# Lab notebook: an antibody Fv on a Panacea-domain protein

## The starting design and how it sits

The target is an antitoxin SocA-like Panacea domain-containing protein from a Thermoprotei archaeon.

Target sequence: MSSKEIVAYVMWKLGCTHPFRISRLLLLAEYSYRETYGKALAEDLTYRGAEFGFYIEELPRIIEKYEKSGCIERDEQRKCLKFTCNPPSLSGAEKKLLDKIIDETRKLEDKQLNKLVLHHPLYSEIVKEMR

The binder is an antibody Fv, a heavy-chain and a light-chain variable domain.

Starting binder, heavy chain then light chain: VH: EVQLVQSGAEVKKPGESLNISCKASGYTFTDYLIAWVRQLPGKGLEWMGIIDPDIDQIRYSPSFQGQVTISADKSISTAYLQWRSLKASDSAVYYCARSPDEDDPDGLWGRGTLVTVSS VL: QSVLTQPPSVSGAPGQRVTISCAGSSSNIGAYNYVYWYQQLPGTAPKLLIYGANKRASGVPDRFSGSKSGTSASLAITGLQAEDEADYYCQSLDNSIKGTNVFGTGTKVTVL

Computed backbone of the complex, before any changes:
């Protein structure tokens, strides 16, 4: 699955959202996919450790690309991003996995979500050391 | 090598159709946006439109909406600019350019395609 | 039909500093950091100098610098050299029609 498609789908599903939350949902999806299928969900993403968690190296470029193509709007008051183009068509398995993760985490605050993601057993295997 | 190779110069008559091409090599075509830029003789740069080849998303400047068609063929890493019916006022140099981003500080432009439309 | 306004020309002696302004609006330079500067030598394709409002492209000398404030952007050339004589254009993403861009009117730099 293309990381660009996953990002677009997550943003479309959440409405106006922040990159912090996008990155946490992406890593949860990676955990779930690896536990189920034994292989990476998106091989084009680099998860890198940071002082207060992690970041995805490619995420700013994906957002920039969609913004430049007219598919992302910024909400300056809420400090969030909204995907405004047609959502990508995902496979049944991919869509089901993402929908489940979004539904299960929807009511978690960012702090709670971050804690859930950072304490997962696969974290150290997937997230590379800080630069 | 990373490059955009544009099709050769064209000499056309008013009312004729035209399709000019921009072939990318040396990088993943679908990772970047391609813009088309017009430069009339002795004038400045005019942004015509842009395509995201990954999702086939196209946006046009209002001045060019309905005047040209932008498209891409992912299988051959090529973007296109097409006219259904040329006008003498379409005589210009047309550039394709890869949109730069935060992770790729190199600007990438084709050499331009000279289009001359005369009766 | 947005346009970014630049002075038609600026000039300076070798070694001097020149500044090229780029006046935009809240829908373009005021909204985004997707601001670019290009140099165009006679008979050639444009060359990227600045992207992201203030970041130099690969191989561009330190004497070129970009900035923005409010709805305007600026390109500064310090230590002006003869080879800097060219046309310069700014460009910005413009959200008045999503996903579109606008170029500046262009500035001819003359080295005295």
């Amino acid at each position: 699955m293309s990381s660009k498609e996953i990002v677009a789908y997550v943003m479309w599903k959440l409405g106006c959202t922040h990159p912090f939350r996008i990155s946490r949902l992406l890593l949860l999806a990676e955990y779930s996919y690896r536990e189920t299928y034994g292989k990476a969900l998106a091989e084009d993403l680099t998860y890198r450790g940071a002082e207060f968690g992690f970041y995805i190296e490619e995420l700013p470029r994906i957002i920039e690309k969609y913004e430049k193509s007219g598919c992302i709007e910024r909400d300056e008051q809420r400090k969030c991003l909204k995907f405004t183009c047609n959502p990508p068509s995902l496979s049944g398995a991919e869509k089901k996995l993402l929908d489940k993760i979004i539904d299960e985490t929807r009511k978690l605050e960012d702090k709670q979500l971050n804690k859930l993601v950072l304490h997962h057993p696969l974290y150290s295997e997937i997230v590379k050391e800080m630069r | 090598e990373v490059q955009l190779v544009q099709s050769g110069a064209e000499v056309k008559k008013p009312g004729e159709s035209l399709n000019i091409s921009c072939k990318a090599s040396g990088y993943t075509f679908t990772d970047y946006l391609i813009a088309w830029v017009r430069q009339l003789p002795g004038k400045g740069l005019e942004w015509m439109g842009i395509i995201d080849p990954d999702i086939d998303q196209i946006r046009y400047s209002p001045s060019f909406q309905g005047q040209v068609t932008i498209s891409a063929d992912k299988s051959i890493s090529t973007a296109y600019l097409q006219w259904r019916s040329l006008k003498a006022s379409d005589s210009a140099v047309y550039y394709c350019a890869r949109s730069p981003d935060e992770d790729d500080p190199d600007g990438l432009w084709g050499r331009g395609t000279l289009v001359t439309v005369s009766s | 039909q947005s346009v970014l306004t630049q002075p038609p020309s600026v000039s300076g002696a070798p070694g001097q500093r020149v500044t090229i302004s780029c006046a935009g609006s809240s829908s373009n330079i005021g909204a985004y950091n997707y601001v670019y500067w290009y140099q165009q030598l006679p008979g050639t394709a444009p060359k990227l100098l600045i992207y992201g409002a203030n970041k130099r492209a690969s191989g561009v000398p330190d004497r070129f610098s970009g900035s923005k404030s409010g709805t305007s952007a600026s390109l500064a050339i310090t230590g002006l050299q003869a080879e800097d004589e060219a046309d310069y254009y700014c460009q910005s993403l413009d959200n008045s029609i999503k996903g579109t861009n606008v170029f500046g009117t262009g500035t001819k730099v003359t080295v005295l």

Everything below is computed, not measured: the structures are models of target and binder together, and the binding outcomes are predictions drawn from them. Residues are numbered sequentially along each chain.

In the starting model, the antibody sits on a charged helix of the target, roughly R61 to S69, and on the turn and strand that follow it. Target K4 lies at one edge. The helix mixes basic residues (R61, K65, K68) with acidic ones (E64, E67), and E73 waits on the strand.

The heavy chain covers the basic side. Heavy-chain D31 pairs with target K4, D52 with K65, and D101 with R61, while L33 lies against the K65 and K68 side chains and I55 against Y66. The light chain takes the other flank. Its Y34 rests on E64, E67 and K68 and hydrogen-bonds to E67, Y32 also contacts E67, Y36 hydrogen-bonds to K68, and K98 forms a salt bridge with E73.

Each mutant below is built on the incumbent, the best design so far, and compared with it.

## Heavy-chain second loop, light-chain first loop

The first mutation is R to L at heavy-chain position 59. R59, in the second loop, only grazes target S69, G70 and C85. As a variant of the incumbent, this mutant is predicted to be an equally effective binder, so the starting design stays. L59 makes similarly light contact with K68, S69 and G70. Trading charge for grease probably matters little here because neither side chain is firmly engaged.

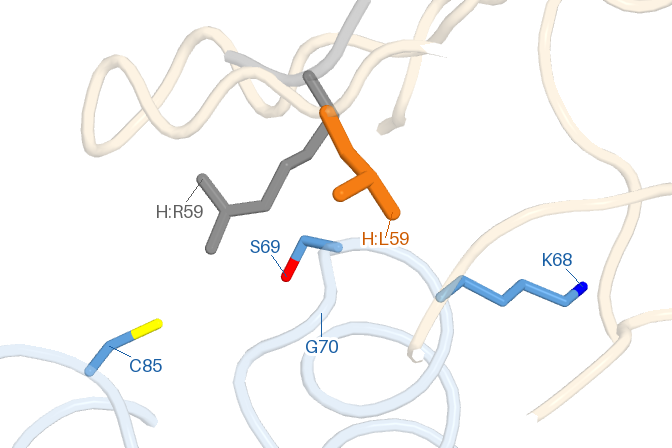
Heavy-chain R to L at position 59, old side chain in gray, new one in orange, with target residues K68, S69, G70 and C85 in blue. Only one of the repeated predictions is pictured each time, with dashes for its possible hydrogen bonds; only those that persist from model to model count as bonds in the text.

The next mutant carries two mutations: I to R at heavy-chain position 50 and Y to G at light-chain position 34. I50 lightly touches target K68; Y34 is the tyrosine resting on E64, E67 and K68. Checked in silico, the pair looks like a binder downgrade, and the incumbent is kept. Neither new residue settles into a reliable modelled position. Glycine has no side chain to replace the tyrosine's contacts, which may explain part of the loss, but the two mutations are not separated.

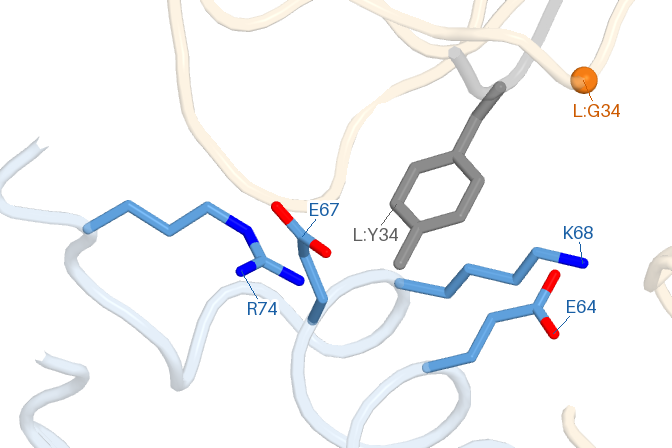
Light-chain Y to G at position 34, with target residues E64, E67, K68 and R74.

Light-chain position 34 is now changed alone, Y to R. The tyrosine's ring contacts and its hydrogen bond to target E67 are again at stake. Predicted engagement of the target by this mutant wanes sharply, and the incumbent stands. The model cannot place R34 with confidence. Arginine could in principle pair with E64 or E67, but it would also bring positive charge near K68, and it lacks the aromatic ring; that loss is a likely part of the problem.

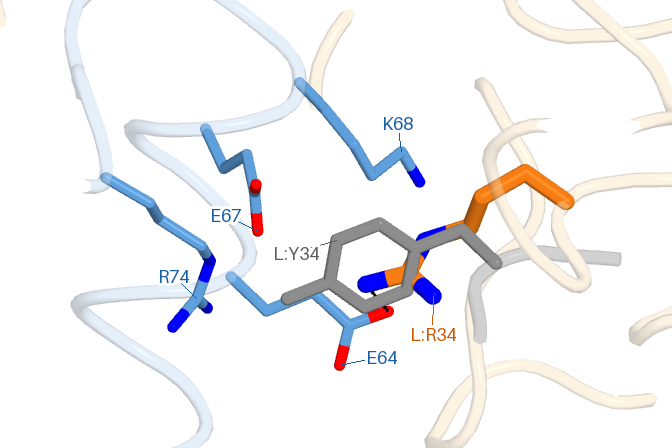
Light-chain Y to R at position 34, with target residues E64, E67, K68 and R74.

In the same light-chain loop, the next mutation is A to R at position 31. A31 has no lasting contact with the target. Compared with the incumbent, the mutant is predicted to produce much tighter binding, and it becomes the new incumbent. The contacts do not explain the size of this gain: R31 has no steady partner either, and the visible change is on the heavy chain, where D54 now hydrogen-bonds to target S2 while lying near E5, an acid of its own charge.

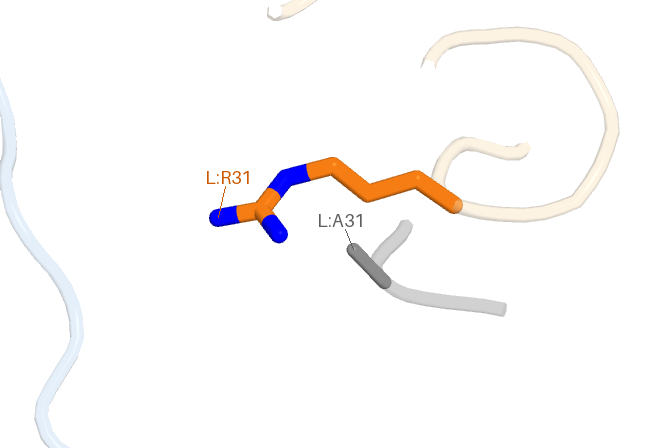
Light-chain A to R at position 31, with no target residue close enough to be drawn.

## Heavy-chain second and third loops

Heavy-chain D54 comes next, D to E. The aspartate hydrogen-bonds to target S2, rests on K4 and sits uncomfortably near E5. With E54 in place, the target is predicted to be engaged as well as by the incumbent, which is retained. The modelled glutamate keeps the S2 bond, adds one to Y66, and forms salt bridges with K4 and K65, yet remains close to E5. The two acids carry the same charge, which probably accounts for their similar showing.

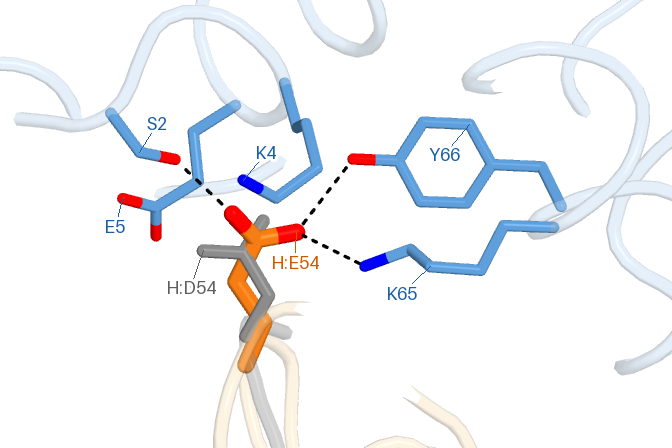
Heavy-chain D to E at position 54, with target residues S2, K4, E5, K65 and Y66.

A double mutant follows: D to W at heavy-chain position 52 and S to D at heavy-chain position 99. D52 holds a salt bridge with target K65, while S99, in the third loop, only brushes K68. From what the model says, the pair likely enhances binding, and both mutations are carried forward. W52 gives up the salt bridge but spreads over K4, I62, K65 and Y66; D99 forms a salt bridge with K68. A broad aromatic surface and a well-matched charge are both plausible contributors, though nothing here divides the credit between them.

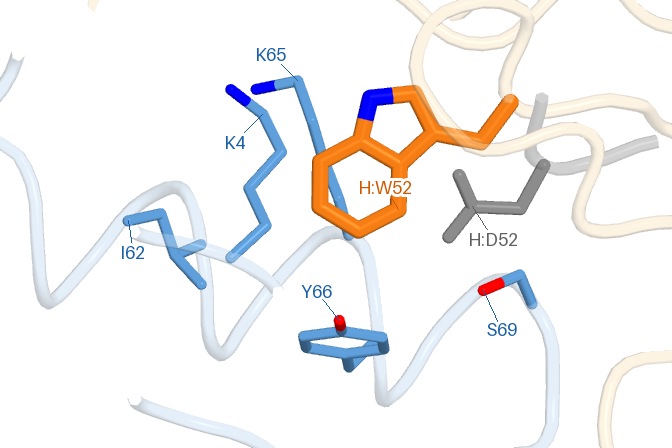
Heavy-chain D to W at position 52, with target residues K4, I62, K65, Y66 and S69.

## Light-chain flank

Light-chain K98, in the third loop, forms a salt bridge with target E73. The mutation is K to N. As a variant of the incumbent, this mutant is predicted to bind equally effectively, so K98 remains. N98 loses the charge pairing but hydrogen-bonds to the backbone of G70 and I72 and rests against G70. Those polar contacts may offset the missing salt bridge.

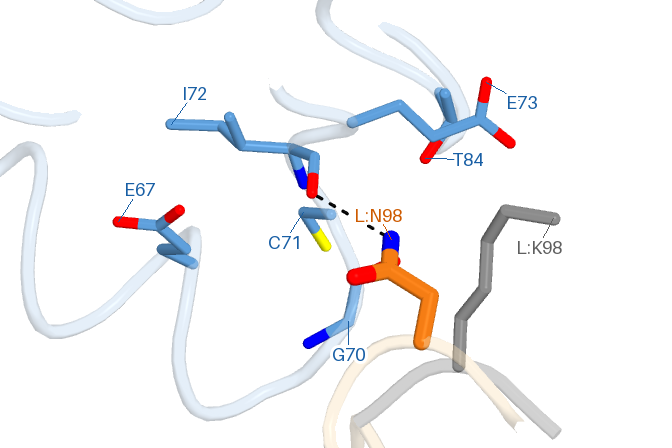
Light-chain K to N at position 98, with target residues E67, G70, C71, I72, E73 and T84.

Light-chain position 31 is revisited, R to G. In the incumbent, R31 makes only slight contact with target R74 and E76. Checked in silico, the mutant looks like a binder downgrade, and R31 is kept. G31 has no steady contact with the target. Together with the earlier mutation from alanine, this suggests that a long, positively charged side chain is useful here, even though its modelled contacts are thin.

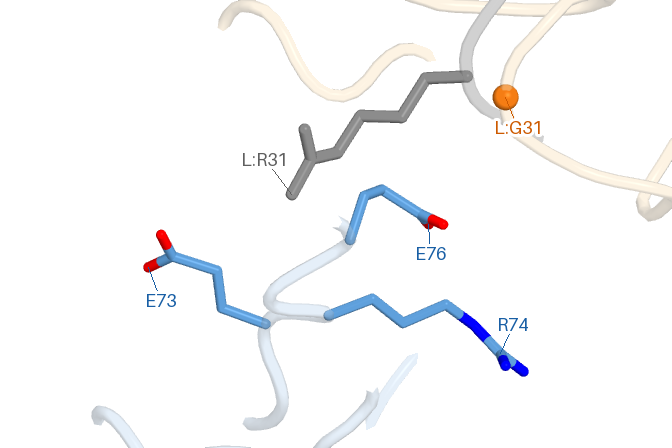
Light-chain R to G at position 31, with target residues E73, R74 and E76.

## Heavy-chain third loop, with light-chain Y34

Heavy-chain D103 lies against target R61 and forms a salt bridge with it. The mutation is D to I. Predicted engagement of the target persists unchanged, so the incumbent keeps its aspartate. I103 still contacts R61 but cannot pair with its charge. Elsewhere in the model, heavy-chain Y32 picks up a hydrogen bond to R61 and D31 a salt bridge with K4, which may compensate.

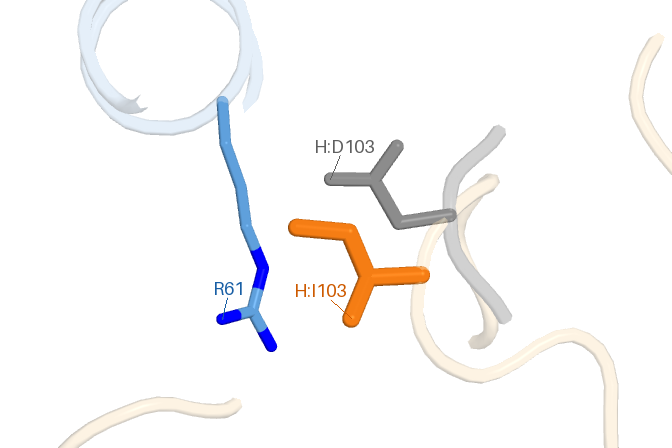
Heavy-chain D to I at position 103, with target residue R61.

Light-chain Y34 is tested again, this time Y to E. It still contacts target E64, E67 and K68, with its hydrogen bond to E67. Compared with the incumbent, the mutant is predicted to produce far looser binding, and Y34 stays. E34 has no trustworthy modelled position. A negative charge beside E64 and E67 is likely to be repelled, and the aromatic surface is gone as well.

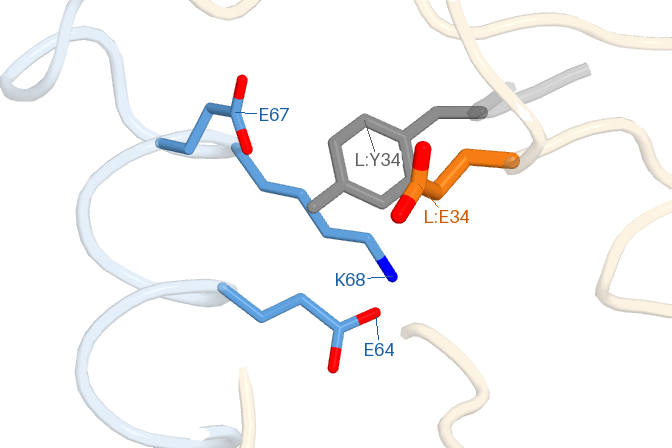
Light-chain Y to E at position 34, with target residues E64, E67 and K68.

Back in the heavy-chain third loop, the mutation is D to G at position 101. In the incumbent, D101 lies against target R61 and forms a salt bridge with K65. With G101 in place, the target is predicted to be engaged better than by the incumbent, and the mutation is carried forward. This happens despite lost contacts: G101 only skims R61 and E64, and D103 lets go of R61. In return, the backbone of D31 hydrogen-bonds to R61, and Q57 rests on S69. The contacts do not clearly account for the gain; one possibility is that the acid-rich loop benefits from shedding a negative charge near E64.

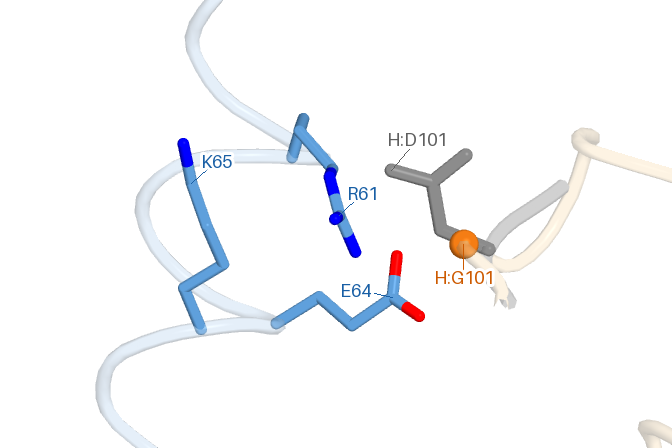
Heavy-chain D to G at position 101, with target residues R61, E64 and K65.

The next mutant combines D to L at heavy-chain position 99 with Y to R at light-chain position 34. D99 has its salt bridge with target K68, though it also lies near E64; Y34 keeps its usual contacts. From what the model says, the pair likely diminishes binding severely, and the incumbent stays. Neither new side chain is placed with confidence. The same arginine was predicted to be very damaging on its own, so it probably contributes heavily here, while the effect of L99 cannot be judged.

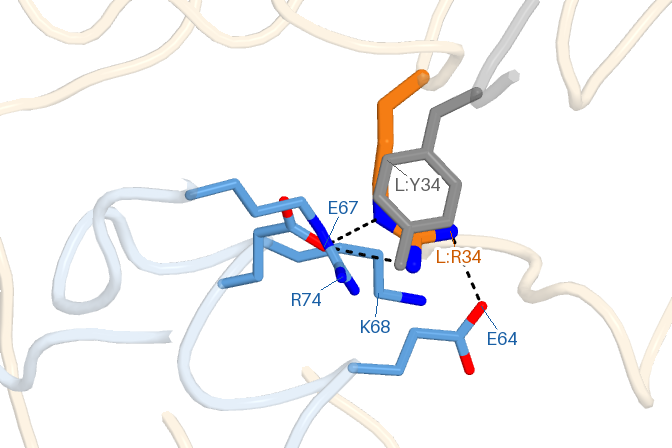
Light-chain Y to R at position 34, with target residues E64, E67, K68 and R74.

## Heavy-chain first and second loops

Heavy-chain D31, in the first loop, uses its backbone to hydrogen-bond to target R61 and K65. The mutation is D to F. As a variant of the incumbent, this mutant is predicted to be a far weaker binder, and D31 is retained. Only the backbone bond to K65 survives. Replacing a small acid with a bulky, uncharged ring beside a basic patch is a likely cause.

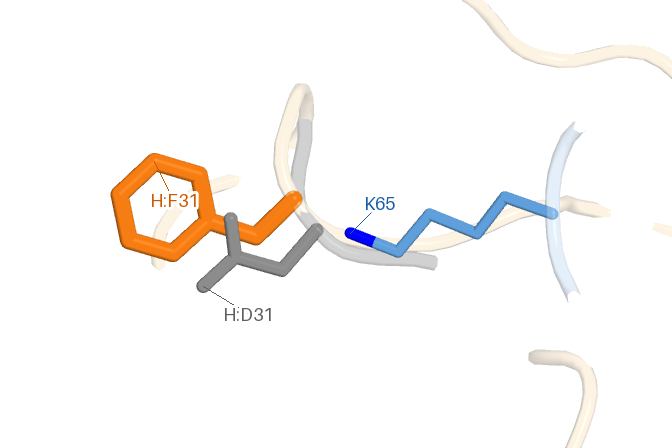
Heavy-chain D to F at position 31, with target residue K65.

Another pair follows: Q to K at heavy-chain position 57 and Y to E at light-chain position 34. Q57 rests on target S69 and C71, and its side chain hydrogen-bonds to the backbone of S69; Y34 is engaged as before. Checked in silico, the pair looks like a severe binder downgrade, and neither mutation is kept. K57 still lies against S69, C71 and C85, but the hydrogen bond is missing. E34 ends up against E64, where like charges should repel. Since that glutamate was predicted to be very harmful alone, it is the likelier culprit, with the part played by K57 left open.

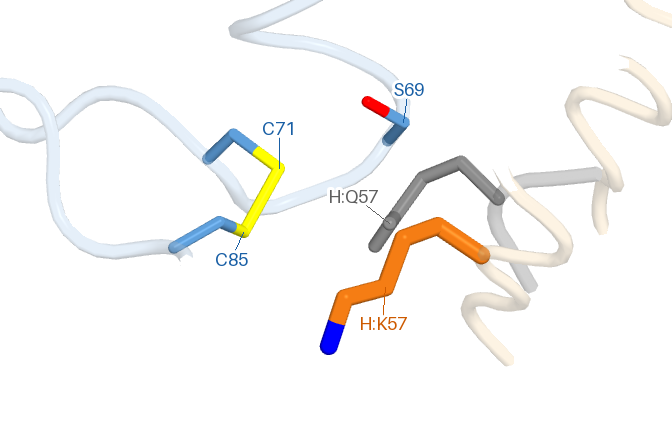
Heavy-chain Q to K at position 57, with target residues S69, C71 and C85.

Next come L to A at heavy-chain position 33 and L to I at light-chain position 93. Heavy-chain L33 lies across target K65 and K68; light-chain L93 makes slight contact with E67 and K68. Predicted engagement by this double mutant wanes, and the incumbent remains. A33 has no steady contact, whereas I93 sits more firmly on K68. The smaller alanine probably leaves a gap at 33, although the mutations were not tested apart.

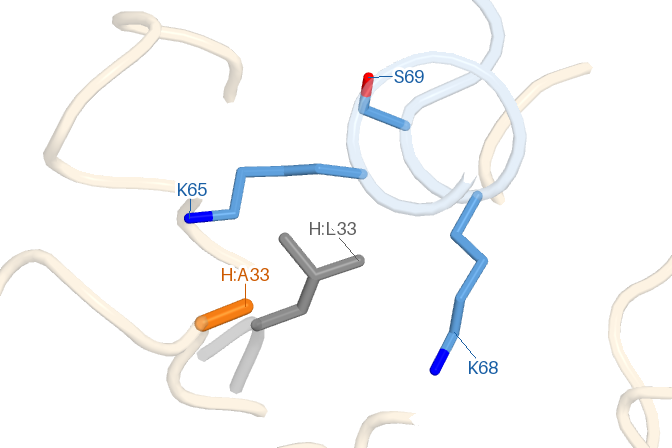
Heavy-chain L to A at position 33, with target residues K65, K68 and S69.

Heavy-chain W52 is then changed, W to Y. The tryptophan lies on target K4, K65 and Y66. Compared with the incumbent, the mutant is predicted to produce looser binding, so W52 stays. Y52 contacts K65, Y66 and S69 but no longer covers K4. A smaller aromatic surface is the likely reason.

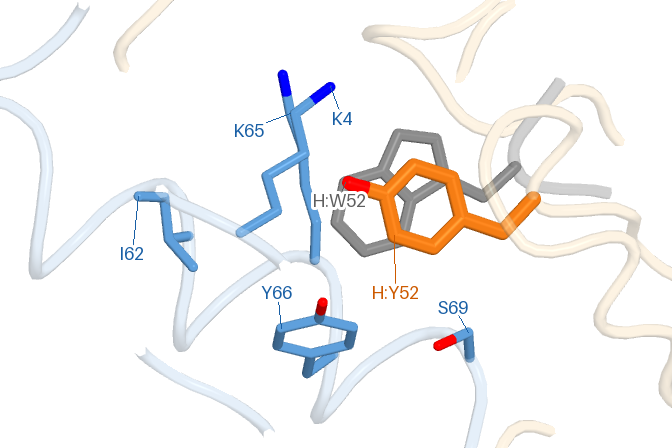
Heavy-chain W to Y at position 52, with target residues K4, I62, K65, Y66 and S69.

The last mutant joins Y to F at heavy-chain position 32 and P to V at heavy-chain position 100. Y32 only grazes target R61; the backbone of P100 hydrogen-bonds to K68. With both in place, the target is predicted to be engaged worse than by the incumbent, which is kept. The direct contacts hardly change: F32 still grazes R61, and V100 keeps the backbone bond. Nearby, however, D99 stops resting on K68 and pairs with R61 instead. Whether that shift causes the loss, and which mutation prompts it, is unclear.

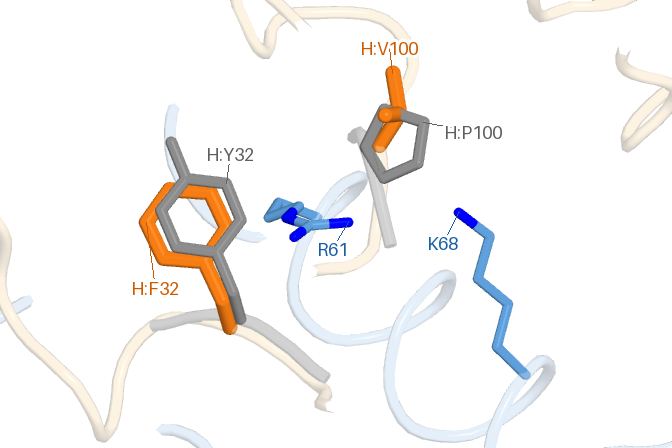
Heavy-chain P to V at position 100 and Y to F at position 32, with target residues R61 and K68.

## The final design

The best design is the incumbent that emerged from the heavy-chain D to G mutation at position 101. It differs from the start by light-chain R31 and heavy-chain W52, D99 and G101, and it is predicted to bind far better than the starting design.

Final binder, heavy chain then light chain: VH: EVQLVQSGAEVKKPGESLNISCKASGYTFTDYLIAWVRQLPGKGLEWMGIIWPDIDQIRYSPSFQGQVTISADKSISTAYLQWRSLKASDSAVYYCARDPGEDDPDGLWGRGTLVTVSS VL: QSVLTQPPSVSGAPGQRVTISCAGSSSNIGRYNYVYWYQQLPGTAPKLLIYGANKRASGVPDRFSGSKSGTSASLAITGLQAEDEADYYCQSLDNSIKGTNVFGTGTKVTVL

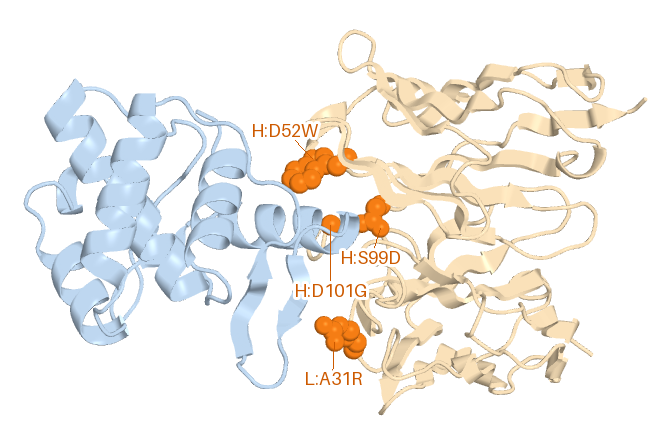
The whole final complex, with the target in pale blue, the binder in pale orange and the side chains that differ from the start as orange spheres.

## What this target wants from a binder

The predictions favor a binder that answers the mixed charges of the helix residue by residue. Light-chain position 34 is the clearest case: it wants tyrosine, lying on target E64, E67 and K68. Arginine and glutamate are each predicted to be very damaging there alone, and glycine appears only in a losing pair. At light-chain 31, arginine is favored over both alanine and glycine, for reasons the contacts show only faintly.

On the heavy chain, position 52 favors a large aromatic over K4, K65 and Y66, with tryptophan predicted to beat tyrosine. Position 31 favors aspartate over a bulky phenylalanine. Position 33 probably wants leucine's bulk against K65 and K68, and position 99 an acid facing K68, but both readings rest on paired mutations.

More acid is not always better: at position 101, glycine is predicted to outdo aspartate, even at the cost of a salt bridge. Other positions look tolerant in the single changes tried: heavy-chain R59 to leucine, D54 to glutamate and D103 to isoleucine, and light-chain K98 to asparagine. What the predictions advise against most firmly is giving up the tyrosine at light-chain 34, or putting a bulky hydrophobic ring at heavy-chain 31.